The target was a TetR family transcriptional regulator from Oceanospirillales.

Target sequence: MPEDKKSLNRPDGRQPIKYRGRKARRSGSEQRRRTILEAALRVAIREGVRGIRHRAVAREANVPLSATTYYFKDINDLIIDTFTLFVEQTISEVNRFWVESGEQIEQLYSQLDDALDSRRIFAANMTDLAQAFVALQVNSQRERLLAEQALHQEALRSASLRDLVLGYRHDLLAELVGFYQRLGTSDPELDASLTNAVLIDCEYQCLLHGDDWEQQVPVRAILHRHFLQTLGLVD

Starting nanobody binder, numbered sequentially along the chain: QVQLVESGGGLVQAGGSLRLSCAASGSISSFNIMGWYRQAPGKQRELVAAILGNSFIMYADSVKGRFTLSRDNAKNTVYLQMNSLKPEDTAVYYCNVLGKESYWGQGTQVTVSS

All structures and outcomes described here were computed, and none was measured in an experiment.

## S102→D

In the starting binder, S102 of CDR3 only grazed target E214. The S102→D variant was predicted to engage the target far less strongly than the starting design. No reliable pose emerged, although repulsion between the new carboxylate and E214 is a plausible cause.

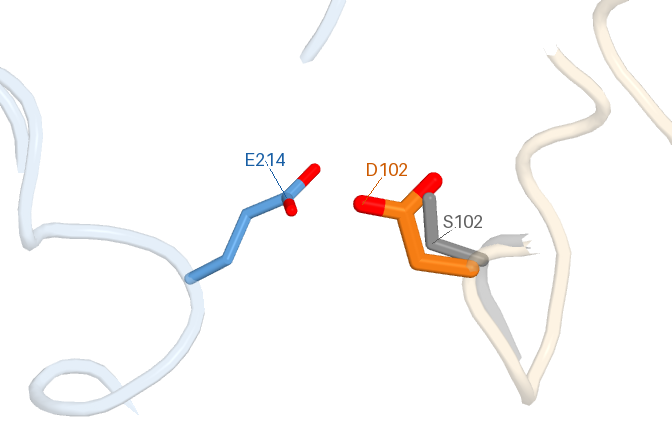
S102→D overlaid on the earlier pose beside target E214, with the old side chain in gray, the new one in orange and the target in blue. The close-ups each come from a single predicted structure, whose polar contacts are dashed; the text counts only contacts that most of the models share.

## I33→D

Binder I33, in CDR1, rested against target A132 and L136. The predictions placed I33→D far below the starting design. The variant could not be positioned with confidence, perhaps because burying a charge against these nonpolar residues would strip it of water without supplying a partner.

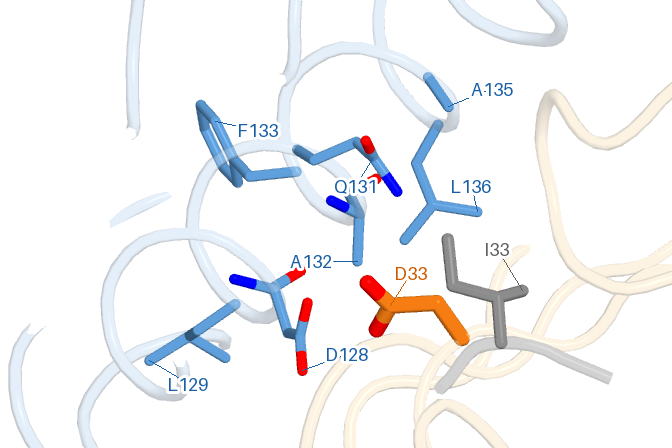
I33→D overlaid on the earlier pose, near target A132, A135 and L136.

## F31→H

The ring of binder F31, also in CDR1, lay against the helical target residues Q104, L108, N125, D128 and L129. The F31→H variant was expected to lose much of its affinity. It had no dependable pose, but histidine may have been too polar for the leucines in this patch.

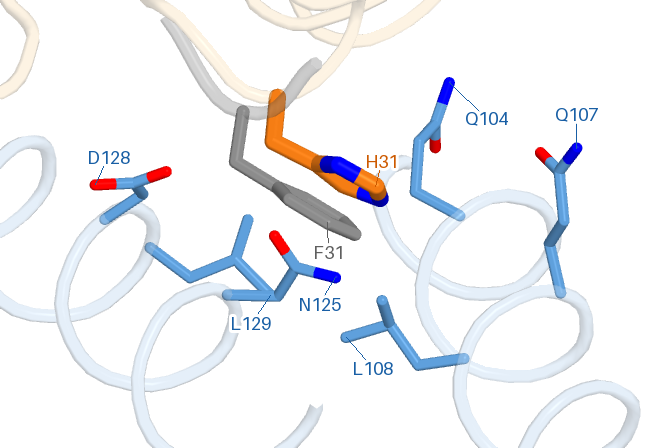
F31→H among target Q104, L108, N125, D128 and L129.

## F31→N

Asparagine, a small amide, next replaced the same ring between target L108 and L129. The computed effect of F31→N on binding was detrimental. N31 kept contact with target D128 and L129 but no longer reached Q104, L108 or N125, while binder Q44 gained packing against target D211. Polarity, lost reach or both could have been responsible.

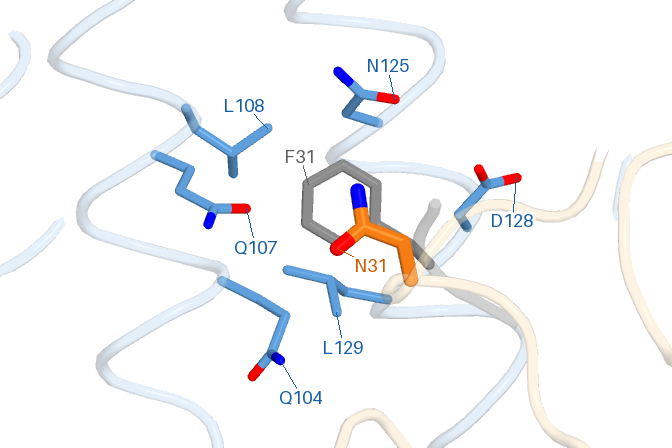
F31→N with target Q104, L108, N125, D128 and L129.

## F31→V

This swap put a small, branched hydrocarbon where F31 had spanned the target from Q104 to L129. On balance, F31→V left predicted binding about the same, and the starting design was retained. Like asparagine, valine touched only target D128 and L129, which suggests that asparagine had suffered more from its polarity than from its size.

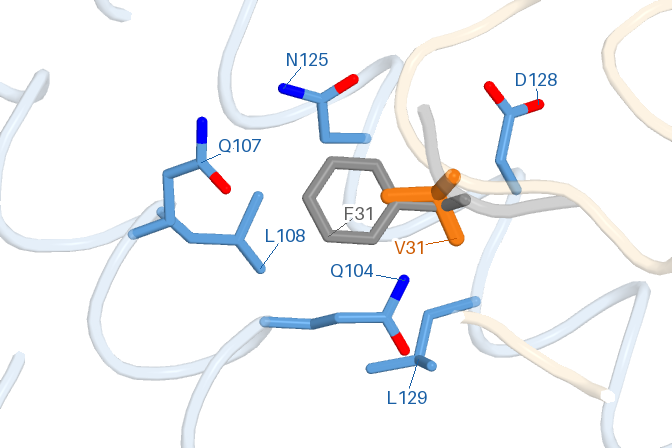
F31→V with target Q104, L108, N125, D128 and L129.

## I33→P

Proline replaced binder I33, the neighbor of target A132 and L136. The I33→P variant was modelled to engage the target about as strongly as the starting design and was not kept. P33 held on to A132 alone, binder Y37 lost its hydrogen bond and packing with target N139, and binder F31 left target D128. New contacts may have compensated: binder S30 hydrogen-bonded to target Q107, and binder Q44 and L52 settled against target D211 and Q104, respectively.

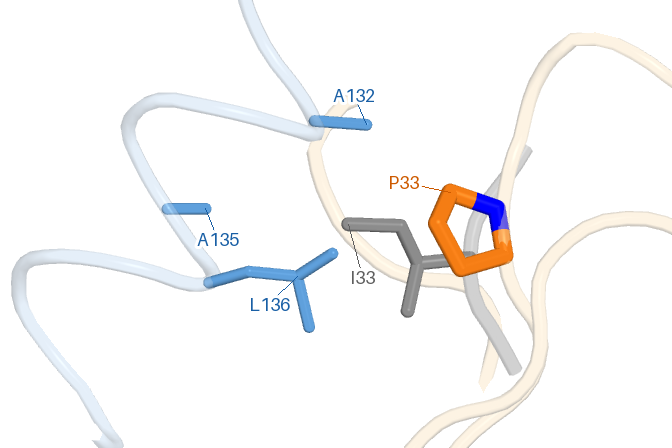
I33→P beside target A132, A135 and L136.

## F31→W

Tryptophan enlarged the binder ring that sat against target L108, L129 and their neighbors. In the predictions, F31→W fell far below the starting design. W31 touched the same target residues as phenylalanine, so the contacts did not explain the loss, though the bulkier ring may have fitted poorly.

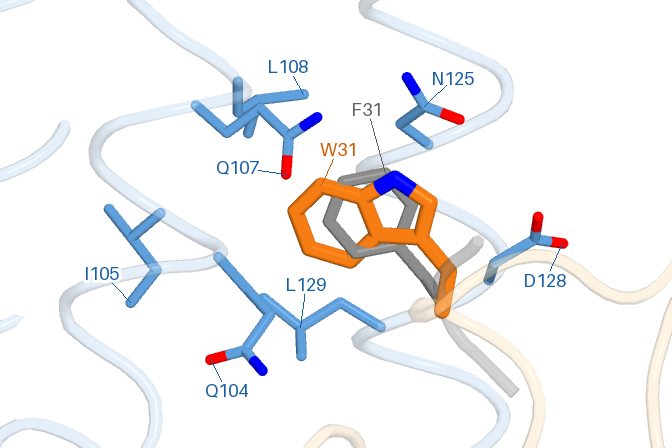
F31→W among target Q104, I105, L108, N125 and L129.

## K100→G

Binder K100, in CDR3, lay against target R220. The K100→G variant was predicted to gain affinity and became the best design so far. G100 only brushed target D128, Q131 and R220, while binder S30 gained a hydrogen bond to target Q107 and binder F31 lost its packing against target D128. Removing the lysine probably relieved repulsion between positive charges, and glycine's flexibility may also have helped the loop settle.

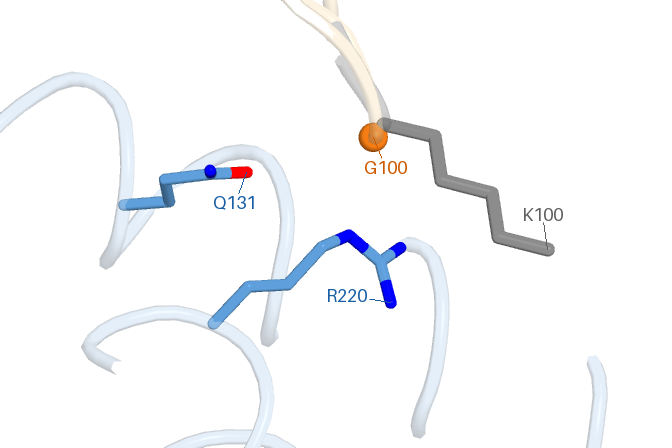
K100→G near target Q131 and R220.

## G53→H

With K100→G carried forward, histidine replaced binder G53, a CDR2 residue that scarcely reached target Q104. The modelled effect of G53→H on binding was strongly detrimental. H53 did lie against Q104, so lost contact was not an evident cause. The loop may need a backbone conformation that glycine adopts more easily.

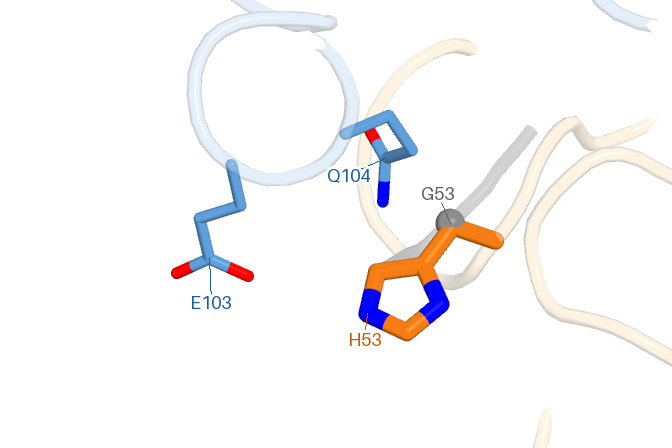
G53→H beside target E103 and Q104.

## S30→R

In the best design so far, S30 of CDR1 hydrogen-bonded to target Q107. The net result of S30→R was poorer predicted binding. Arginine gave up that bond and made only glancing contact with Q107, so its long, charged side chain apparently offered nothing in exchange.

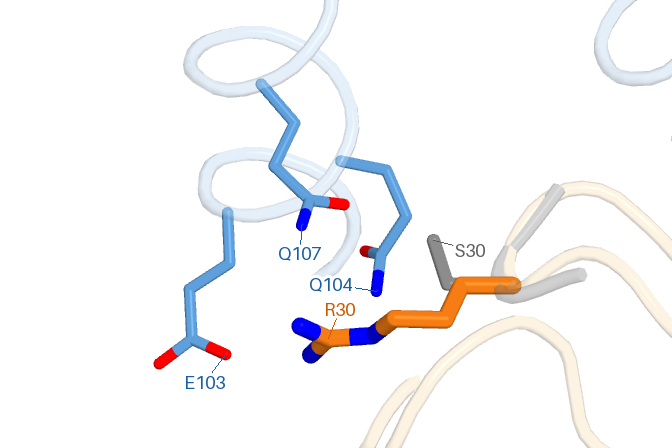
S30→R near target E103, Q104 and Q107.

## F56→R

Binder F56, in CDR2, nestled against target R96, F97, E100 and L136. The F56→R variant was predicted to engage the target far less strongly than the best design so far. R56 merely skimmed E100, binder I57 lost its backbone hydrogen bond to target R96, and binder M58 parted from target Q141. A positive charge near R96 may have displaced this stretch of the loop.

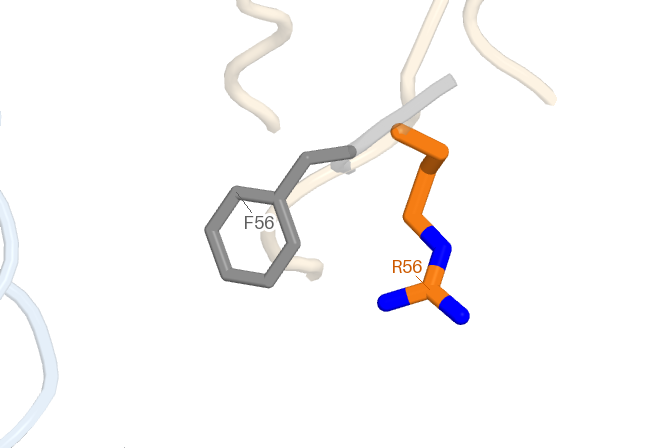
F56→R, with the old binder overlaid on the new pose and no target residue close enough to draw.

## I33→L

Leucine, an isomer of isoleucine, replaced binder I33 against target A132 and L136. The predictions placed I33→L above the best design so far, and it was carried forward with K100→G. L33 kept both contacts, while binder L52 gained packing against target A132 and binder S102 formed a hydrogen bond to target E214. Moving the branch point away from the backbone may have let the binder seat more comfortably on this nonpolar surface.

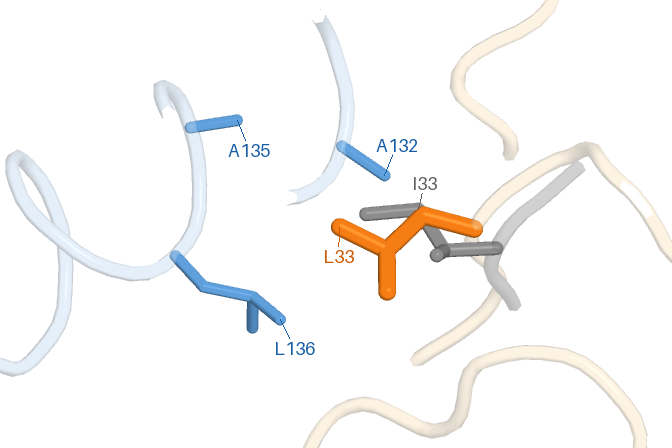
I33→L beside target A132, A135 and L136.

## E101→R

Binder E101, in CDR3, had no persistent contact with the target. The E101→R variant was expected to roughly keep the affinity of I33→L/K100→G and was not adopted. R101 grazed target Q131 and E214, and binder S102 added a backbone hydrogen bond to E214. The position was probably too peripheral for even a charge reversal to matter much.

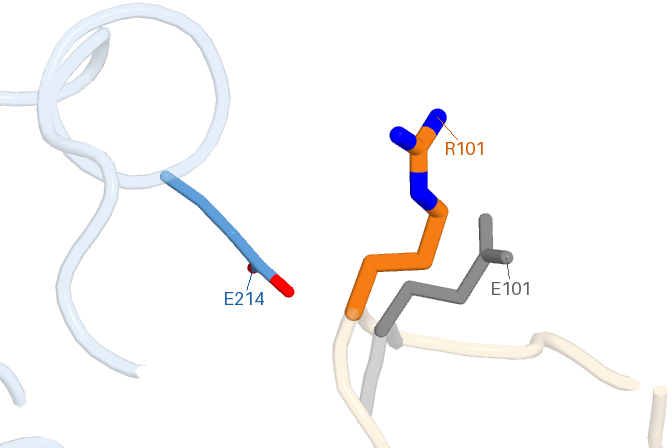
E101→R near target E214.

## S30→L

This swap removed the hydroxyl of binder S30, the residue that hydrogen-bonded to target Q107. The computed effect of S30→L on binding was about neutral, and serine was kept. L30 leaned on target E103, binder N54 hydrogen-bonded to E103, and binder S55 traded packing against target E100 for a hydrogen bond to its backbone. Binder F31 lost contact with target L129, and binder S102 lost its bond to target E214. Unlike arginine, leucine seemed to recover about as much as it gave up.

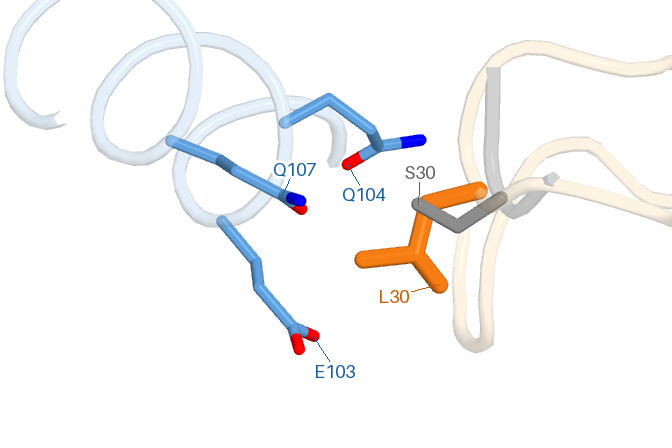
S30→L near target E103, Q104 and Q107.

## F31→W on I33→L/K100→G

In this background, binder F31 touched target Q104, Q107, L108, N125 and L129. Overall, F31→W gave poorer predicted binding than the best design so far. W31 added target I105 and D128 but left Q107. The backbones of binder S30 and N54 hydrogen-bonded to target Q104, and binder S55 bonded to the backbone of target E100. However, S30 lost its bond to Q107, and binder S55 and F56 no longer packed against E100. Accommodating the larger ring may have shifted both loops unfavorably.

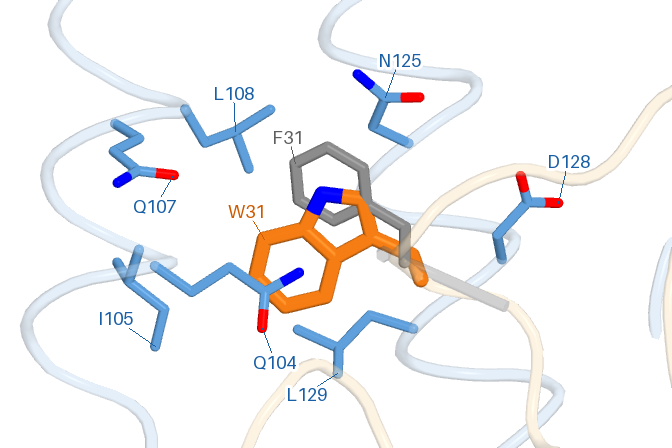
F31→W among target Q104, I105, Q107, L108 and L129.

## F56→D

Aspartate replaced the binder ring that lay against target R96, F97, E100 and L136. The F56→D variant was modelled to engage the target about as strongly as the best design so far and was not kept. D56 made no lasting contact, and binder L52, M58 and G100 lost their respective contacts with target A132, Q141 and Q131. In return, binder I57 packed against target F97, the backbone of binder S30 hydrogen-bonded to target Q104, and binder S55 bonded to the backbone of target E100. The ring thus appeared dispensable, suggesting that arginine's charge or length had caused the earlier loss.

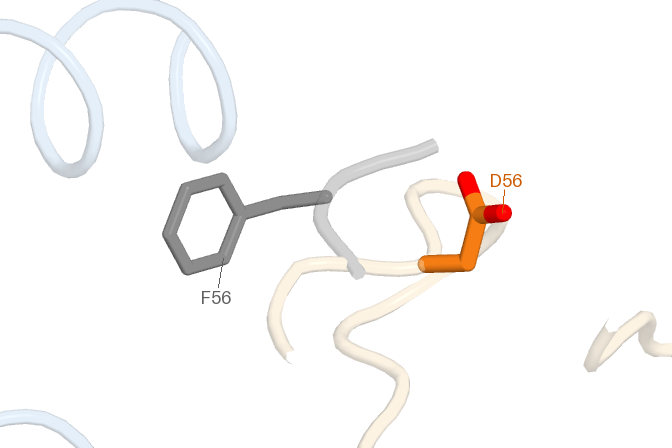
F56→D, with the old binder overlaid on the new pose and no target residue close enough to draw.

## The final design and its interface

The best design overall was I33→L/K100→G, which was predicted to bind better than the starting nanobody.

Final sequence: QVQLVESGGGLVQAGGSLRLSCAASGSISSFNLMGWYRQAPGKQRELVAAILGNSFIMYADSVKGRFTLSRDNAKNTVYLQMNSLKPEDTAVYYCNVLGGESYWGQGTQVTVSS

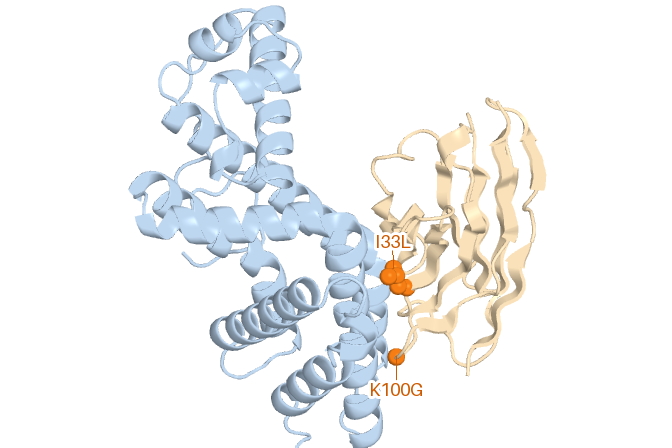
The final complex, with the target in pale blue, the binder in pale orange and the I33→L/K100→G swaps as orange spheres.

The modelled interface centered on nonpolar contacts with the target's helices: binder F31 against target L108 and L129, binder L33 against target A132 and L136, and binder L52 against target F97, L129 and A132. Around them, binder S30, N32, Y37, Q44 and S102 hydrogen-bonded to target Q107, D128, N139, D211 and E214, respectively, and the backbones of binder I57 and G100 bonded to target R96 and Q131.

The predictions favored a nonpolar side chain no larger than phenylalanine at binder position 31, where valine was tolerated but histidine, asparagine and tryptophan were not. They preferred leucine at 33, glycine over lysine at 100 beside target R220, and glycine over histidine at 53. Leucine at 30, aspartate at 56 and arginine at 101 were accepted without benefit. The charges to avoid in the binder, by these predictions, were aspartate at 33 or 102 and arginine at 30 or 56.